# Reading a Binder Interface, Mutation by Mutation

The target is an OB-fold protein from Pseudomonadota.

Target sequence: MRILQPYFDGLTQGKLLLPHCRSCGKVHFYPRHACPHCWGEAYDWKPAKGTARVVTHTRVLANPPSAFEHLLPFDIAIVALDEGVSMLTNVVDSASLAVGDELKLDFVQRDGKTLPVFKTAR

Starting binder, a 70-residue minibinder: AAEDDFFEVFKKFLKKFAKKFKSPKNKNLMRQMLKLLLKLLKRKRETPEEAMDKFEHFMLTYFQLEEDDA

Computed backbone of the complex, before any changes:
């Protein structure tokens, strides 16, 4: 959790902070104690530009956890960000998704917390 | 092969956290997440470790796990 602290702090400020390794300059998403590319331990946390593309997706139609009950039907997707990393995320405001669709990062308030979502850009 | 390794790691994760999660009596969201991650593993687009990281990130972000959040 401590390695995720900048990520969560960024969310409260409406930012999706990504760890840029100071040693090799590469970005990885799920923060690790050491950079998975070069094993450096120092990062610069920079906000994502917010552009991503759908890698794969599915729509949840029923039986969600209570936190998602009012959101049915909702989409989840693996998206690839322009920074070269990917993540599993909630997609909102989608009429339909296709692999390769461009998405934009946005933030929503749920249960008193600011959460990252992606929405269609078209 | 990589998807088999992921499935074994995923099963261990579920056993470890099943009693810690107050969610999910309903496994449907987890099943849908697993489906997407397995697609990437089948295509050799990521390692089992990377797939588990995406799963943990989603859970920490949207379900705000209280124990062992690290």
């Amino acid at each position: 959790m401590r390695i995720l602290q900048p990520y969560f702090d960024g969310l409260t400020q409406g930012k999706l902070l990504l760890p840029h390794c100071r040693s090799c300059g590469k970005v990885h998403f799920y923060p690790r104690h050491a950079c998975p590319h070069c094993w450096g331990e120092a990062y610069d946390w920079k906000p994502a530009k917010g552009t991503a593309r759908v890698v794969t997706h599915t729509r949840v139609l029923a039986n969600p956890p209570s936190a998602f009950e009012h959101l049915l039907p909702f989409d989840i997707a693996i998206v690839a960000l322009d920074e070269g990393v990917s993540m599993l995320t909630n997609v909102v405001d989608s009429a339909s998704l296709a692999v390769g669709d461009e998405l934009k990062l946005d933030f929503v308030q749920r249960d008193g917390k600011t959460l990252p979502v992606f929405k269609t850009a078209r | 092969a990589a998807e088999d390794d992921f499935f074994e790691v995923f099963k261990k994760f579920l056993k470890k956290f099943a009693k810690k999660f107050k969610s999910p009596k309903n496994k449907n969201l987890m099943r849908q997440m697993l489906k997407l991650l397995l697609k990437l593993l089948k295509r050799k687009r990521e390692t089992p470790e990377e797939a588990m990281d995406k799963f943990e990130h989603f859970m920490l972000t949207y379900f705000q796990l209280e124990e062992d959040d690290a």

Every complex here is a computer model, and every verdict on binding is a score computed from such models, not a laboratory measurement.

## Helix 2 across the strands

It is through L36V/L37W/L40M that the starting design, our first baseline, is modified, and its predicted affinity for the target falls. All three positions lie on the binder's helix 2. L36 packs across the target's T56, H57, T58, I76, A77 and I78, while V36 keeps only T58 and I76. W37 finds no lasting contact, and M40 holds target I78 and adds T56. Nearby, the binder's Q32 loses its hydrogen bond to target T58. The smaller valine probably covers less of the nonpolar surface, though the three mutations were made together. The baseline stays as it was.

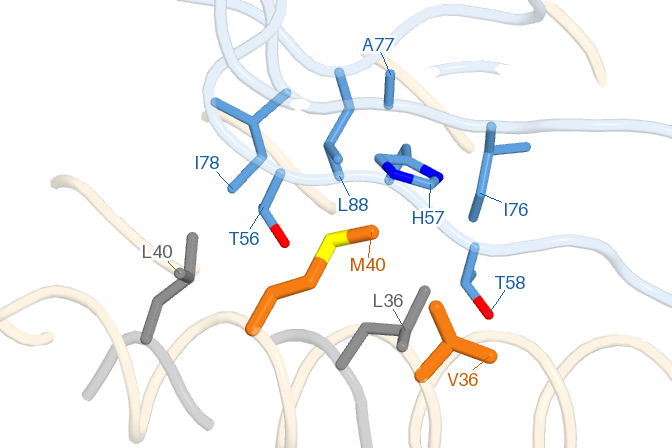
Close-up of L36V and L40M, with the old side chains gray, the new ones orange and the target's T56, H57, T58, I76, A77, I78 and L88 blue; the old binder is laid onto the new pose. Each close-up shows one of several predicted models, with close polar atoms joined by dashes; the text follows the consensus of the predictions, so the two can differ.

Next comes the baseline carrying N26H/K39A/K54I, a mutant predicted to match it in binding the target. On helix 2, H26 now packs against target P65 and A39 against target T56. On helix 3, K54 gives up its hydrogen bond to target S86 and its contact with I78; I54 still touches S86 and M87 and adds F29 and L88. Binder residues L29 and M33 both let go of target I76. Nonpolar contact gained at 54 may offset the polar contact lost. The baseline is unchanged.

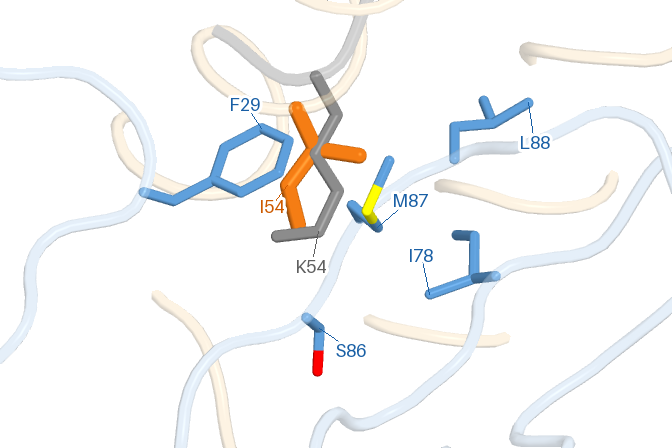
Close-up of K54I beside the target's F29, I78, S86, M87 and L88.

The predicted effect of Q32H/L37Y/T61I on binding, judged against the baseline, is neutral. H32, on helix 2, keeps the hydrogen bond to target T58 and the packing on T58 and V60. Y37 settles on nothing. On helix 3, T61 hydrogen-bonds to target Y7 and packs on P116; I61 trades both for contact with F8. That swap of a polar contact for a nonpolar one may roughly balance out, but the mixture cannot prove it. The baseline carries on without these mutations.

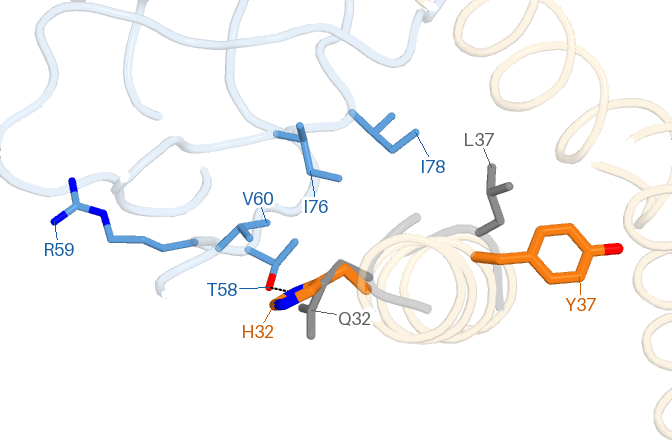
Close-up of Q32H and L37Y near the target's T58, R59, V60, I76 and I78.

## The face of helix 3

For the E56K/F58Y/L60V mutant, we'd expect binding to be stronger than the baseline's. All three residues sit on helix 3. K56 stays packed on target Y30, as E56 was. F58 packs on target I76, L88 and T89; Y58 keeps the last two, gains F68 and N90, and adds a hydrogen bond to N90. V60 holds Y30 and reaches L4 and F8 as well. Tyrosine probably suits this spot because it offers both an aromatic ring and a polar group, but the gain belongs to the trio. All three mutations enter the new baseline.

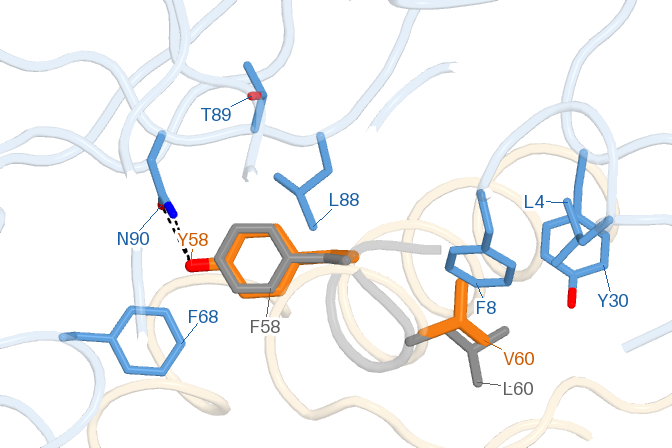
Close-up of F58Y and L60V with the target's L4, F8, Y30, F68, L88, T89 and N90.

## Helix 2 near the loops, and its partners

It is through Q32R that the binder is next modified, and its predicted affinity for the target holds steady. In the current baseline, Q32 on helix 2 only packs on target T58. R32 hydrogen-bonds to T58 and to the backbone of target R59, and packs on V60 and I76 too. Elsewhere, the binder's E67 loses its contacts with target L4. The local gains are clear, yet the score does not reflect them, and the contacts alone don't say why. Q32 remains in the baseline.

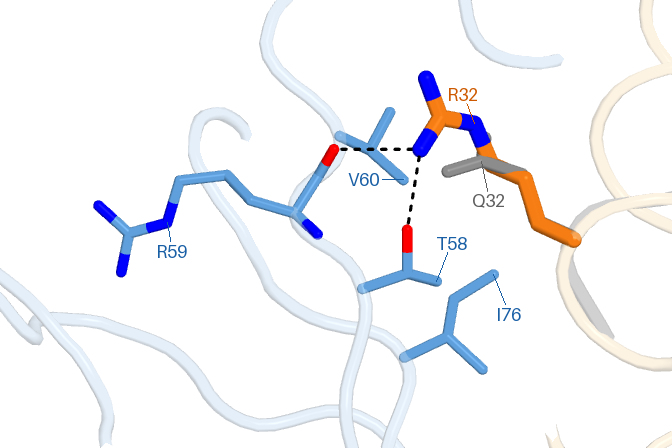
Close-up of Q32R beside the target's T58, R59, V60 and I76.

Now take the baseline carrying N26D/E49Q/E66D, which is predicted to match it in binding the target. D26, on helix 2, mostly loses the packing that N26 had on target P65. On helix 3, E49 forms a salt bridge with target R32, and the uncharged Q49 cannot. D66, in the loop after helix 3, comes only marginally near target R2. The binder's D53 still has its own salt bridge with R32, which may be why losing the one from E49 costs so little. None of the three is kept.

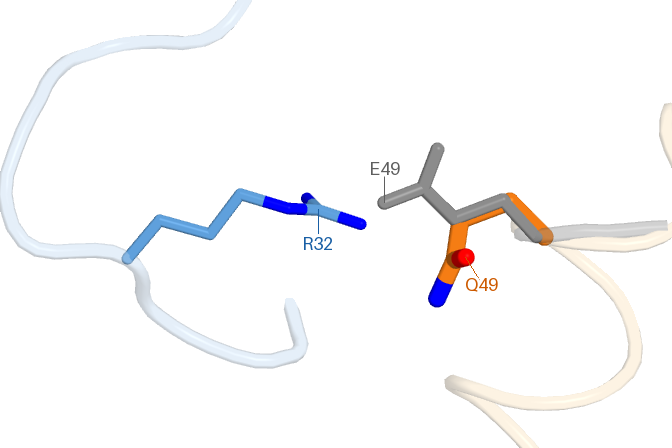
Close-up of E49Q and the target's R32.

The predicted effect of L29I on binding, judged against the baseline, is neutral. L29 sits on helix 2 and packs on target P65, F68 and I76. I29 keeps P65 and I76 but exchanges F68 for V60. Isoleucine is as nonpolar as leucine and about the same size, so an even result is plausible. The baseline keeps L29.

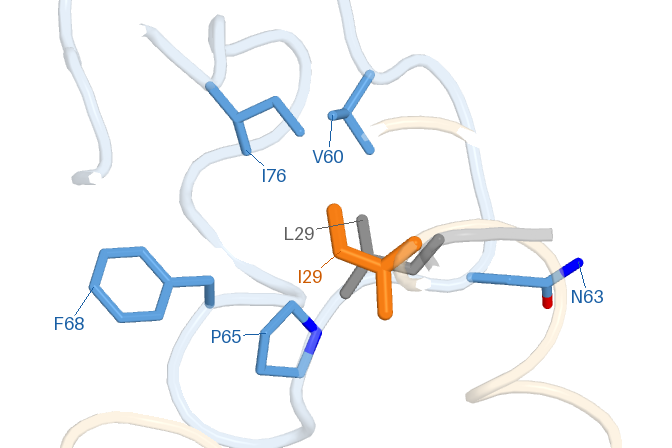
Close-up of L29I with the target's V60, N63, P65, F68 and I76.

## The end of helix 3 and the loop beyond

For the Q32I/K54Q/Y62H mutant, we'd expect binding to be on par with the baseline's. I32 packs on target T58 and I76. Q54 keeps S86 but loses the hydrogen bond to it, along with I78 and M87. Near the end of helix 3, Y62 packs on target F68, L115 and P116 and hydrogen-bonds to T89 and to the backbone of P116. H62 retains only the packing on F68 and P116, while its own backbone hydrogen-bonds to target R110. Such losses might be expected to cost something; the contacts don't explain why the prediction holds level. The baseline does not change.

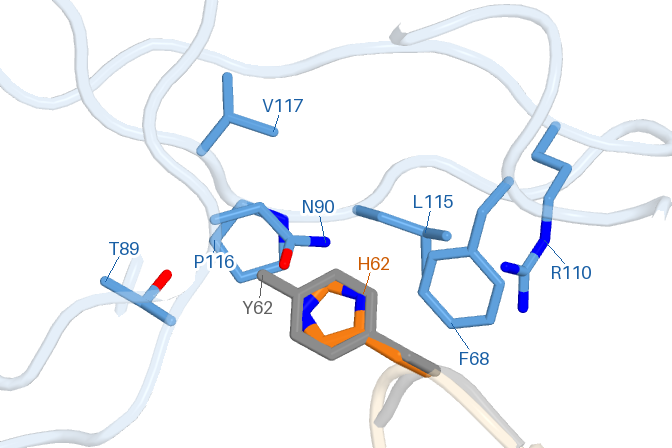
Close-up of Y62H and the target's F68, T89, N90, R110, L115, P116 and V117.

It is through F63R that the binder is modified here, and its predicted affinity for the target holds steady. Residue 63 lies in the loop just after helix 3. F63 packs on target F68; R63 leaves it and only grazes P65. Exchanging an aromatic ring for a charged chain is drastic chemistry, so the original contact perhaps contributes little to the score. F63 stays in the baseline.

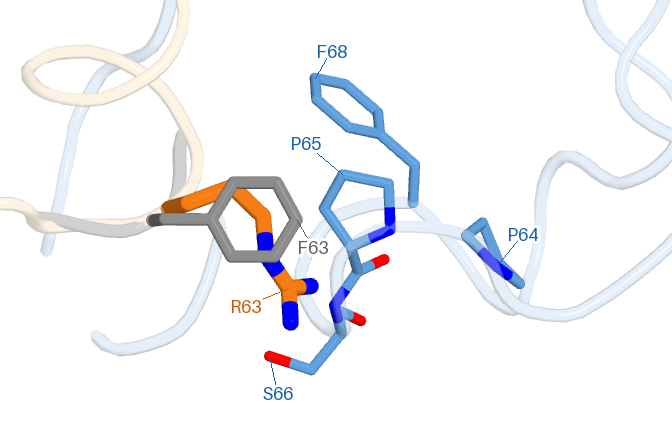
Close-up of F63R near the target's P64, P65, S66 and F68.

One residue further along is Q64N, and the baseline carrying it is predicted to match the original in binding the target. Q64 hydrogen-bonds to target K113 and packs on it. N64 keeps the hydrogen bond but not the packing. Asparagine has the same polar group on a shorter chain, which fits that pattern. The baseline retains Q64.

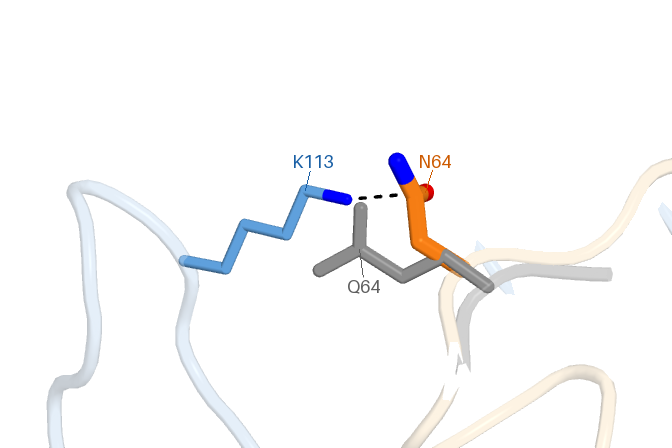
Close-up of Q64N and the target's K113.

## Position 36 and the strand surface

The predicted effect of L36K/L37H/Q64A on binding, judged against the baseline, is a large reduction. On helix 2, L36 spans target residues T56 through T58 and I76 through I78, with L37 at the edge of that patch; Q64 in the loop meets target K113. With all three changed, the model no longer settles on a trustworthy arrangement, so no new contacts can be read. A charged lysine is probably unwelcome where leucine met I76, A77 and I78, although the mixture isolates no culprit. The baseline stands.

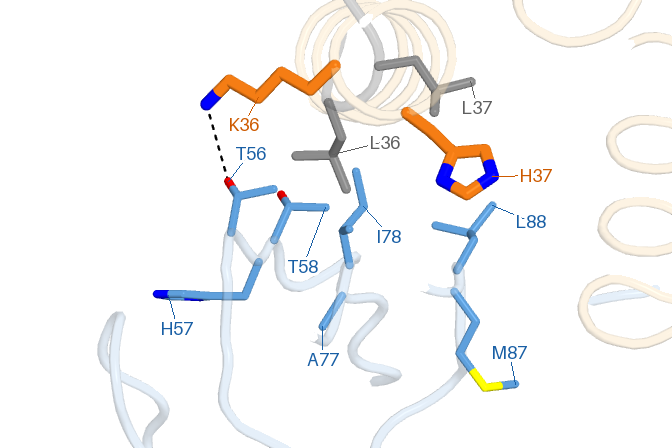
Close-up of L36K and L37H with the target's T56, H57, T58, A77, I78, M87 and L88.

For the K25Q/L36F/L37K mutant, we'd expect binding to be far weaker than the baseline's. All three positions are on helix 2. Q25 keeps target N63 and P64 but drops P65. F36 retains most of leucine's contacts, losing I76 and gaining L88, and K37 makes only fleeting contact. The binder's M33 also loses L88. So much contact survives that the list does not explain so large a drop; the bulkier phenylalanine may fit poorly, but that is only a guess. Nothing is carried forward.

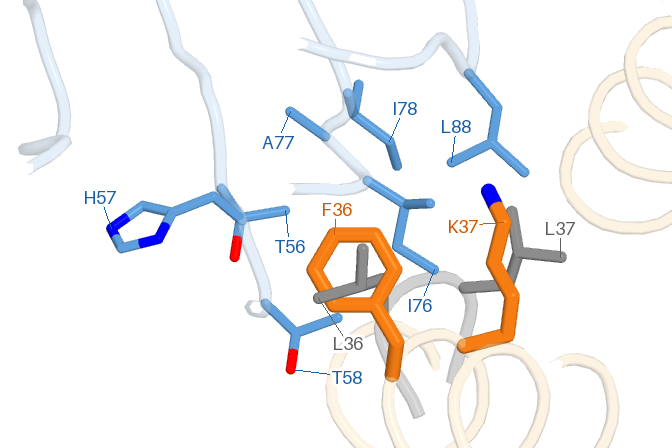
Close-up of L36F and L37K beside the target's T56, H57, T58, I76, A77, I78 and L88.

It is through L36Q alone that the binder is modified this time, and its predicted affinity for the target falls. Of L36's six target partners, Q36 keeps only T58. The binder's K25 and L29 also lose some of their packing, on P64 and P65 and on F68 respectively. With a single mutation, the loss can be assigned to position 36: a polar side chain probably makes a poor substitute for leucine on this largely nonpolar patch. L36 remains in the baseline.

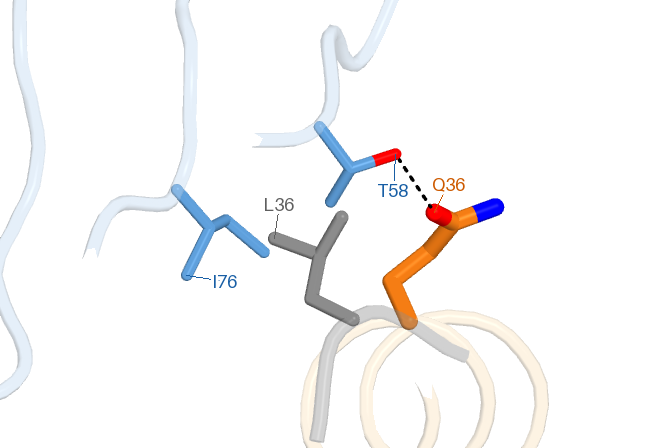
Close-up of L36Q with the target's T58 and I76, the old binder laid onto the new pose.

## Helix 3 again, and the tail

Consider the baseline carrying D53E/Y58S/D68S, a mutant predicted to fall far short of it in binding the target. On helix 3, D53 packs on target Y30 and forms a salt bridge with R32; E53 keeps only the packing. Y58 packs on F68, L88, T89 and N90 and hydrogen-bonds to N90. S58 is left with L88, packing on it and hydrogen-bonding to its backbone. S68, in the tail, loses a marginal contact with Y30. Small, non-aromatic serine probably cannot replace tyrosine's broad contact, but the lost salt bridge may matter too. The baseline is unchanged.

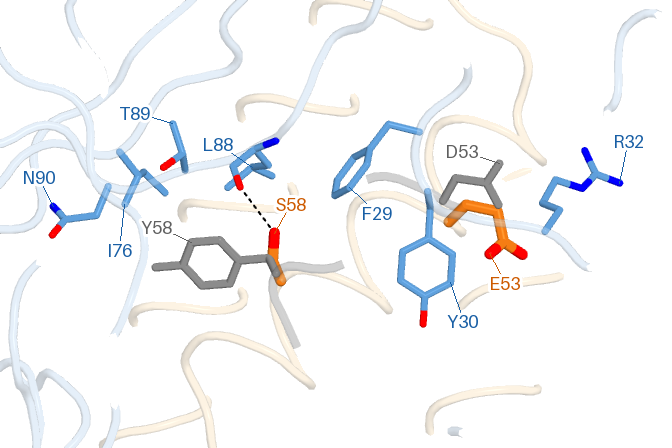
Close-up of D53E and Y58S with the target's F29, Y30, R32, I76, L88, T89 and N90.

The predicted effect of Q64L on binding, judged against the baseline, is neutral. Back in the loop after helix 3, L64 loses the hydrogen bond to target K113 but still packs on it. Leucine has no polar group to offer, so that hydrogen bond probably counts for little in the prediction. Q64 stays.

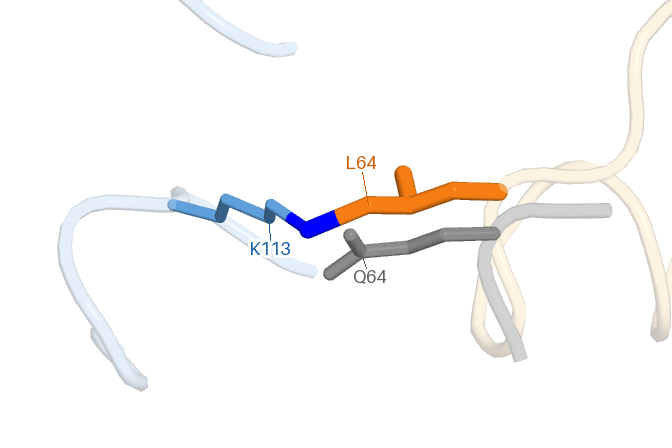
Close-up of Q64L and the target's K113.

For the E67R mutant, we'd expect binding to be on par with the baseline's. E67 lies in the C-terminal loop, where it hydrogen-bonds to the backbone of target I3 and L4 and packs on L4. R67, with the opposite charge, makes no lasting contact. The even score suggests that these tail contacts add little to the prediction. E67 is retained.

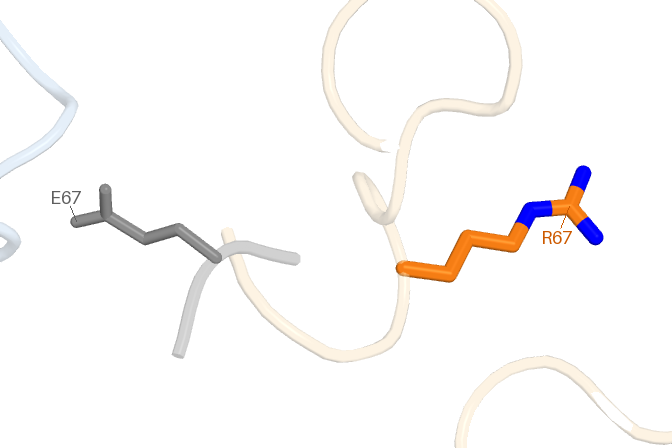
Close-up of E67R, the old binder laid onto the new pose, with no target residue close enough to be drawn.

## Both helices and the connecting loop

It is through N26D/Q32R/K54M that the binder is modified, and its predicted affinity for the target rises. On helix 2, D26 largely loses target P65, while R32 hydrogen-bonds to T58 and to the backbone of R59 and packs on V60. On helix 3, M54 keeps S86 but loses its hydrogen bond, I78 and M87. R32's polar contacts are the visible gain, yet Q32R alone scored level, so the improvement belongs to the combination and its source stays open. All three mutations join the baseline.

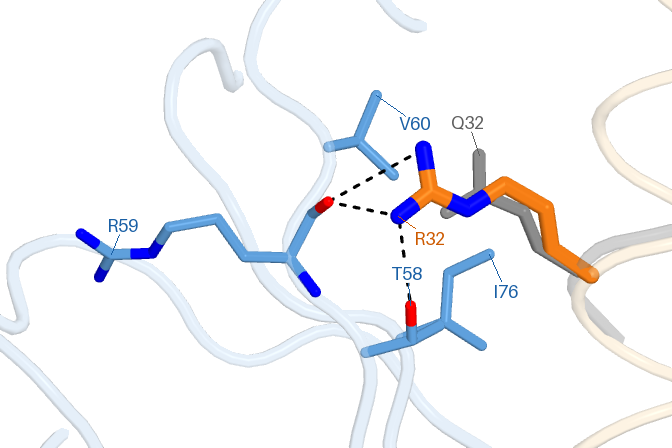
Close-up of Q32R with the target's T58, R59, V60 and I76.

On top of these, the baseline carrying F63M is predicted to outperform its parent in binding the target. In the loop after helix 3, F63 packs on target P65 and F68; M63 keeps only F68. This is a single mutation, so the gain is its own, but a shorter contact list does not explain it. Methionine is nonpolar and more flexible than phenylalanine, which may help it settle against F68. F63M is carried forward.

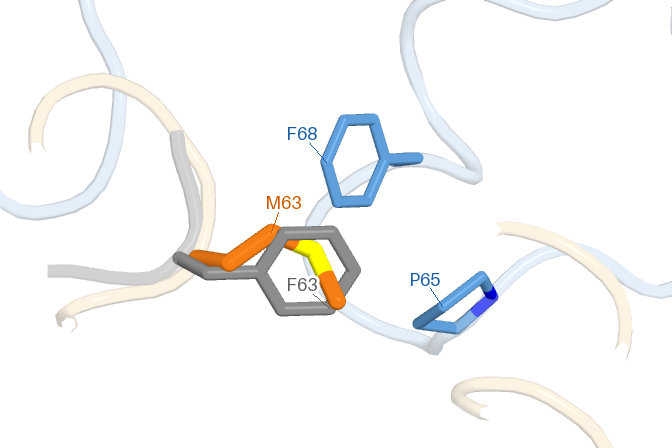
Close-up of F63M and the target's P65 and F68.

That mutant is the best design overall, and its predicted binding is far better than the starting design's. It differs from the start by N26D, Q32R, K54M, E56K, F58Y, L60V and F63M.

Final binder sequence: AAEDDFFEVFKKFLKKFAKKFKSPKDKNLMRRMLKLLLKLLKRKRETPEEAMDMFKHYMVTYMQLEEDDA

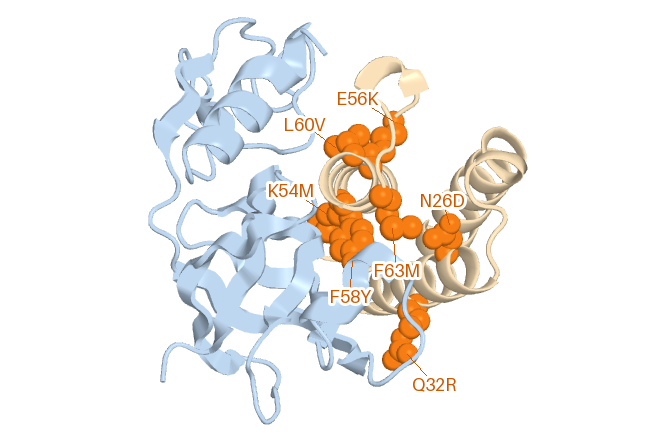
The whole final complex, with the target pale blue, the binder pale orange and the side chains that differ from the start shown as orange spheres.

## What this target wants from a binder

The predictions favor a nonpolar stripe along helix 2, facing the target's strands. Leucine at 36 is its clearest requirement: glutamine alone lowers the score, and valine, lysine and phenylalanine all appear in losing mixtures. A polar residue is best avoided there, and a different size looks risky. At 29, leucine and isoleucine score alike.

Helix 3 seems to want an aromatic side chain with a polar group at 58, where tyrosine meets target F68, L88, T89 and N90. It arrived in a winning trio, and its replacement by serine came in a badly losing one, so the case is strong but not isolated. Aspartate at 53, bridging to target R32, is worth keeping for similar reasons and with similar doubt. The bridge from E49 looks dispensable.

Some positions are forgiving. Arginine at 32 makes good polar contacts but improves the score only in company, and 54 accepts several kinds of side chain. In the loop, 64 and 67 tolerate change, while methionine at 63 is favored over phenylalanine.

The wider lesson is to protect the nonpolar center first, and not to judge a mutation by its contact count: here, contacts are sometimes lost at no predicted cost, and sometimes kept while the predicted binding collapses.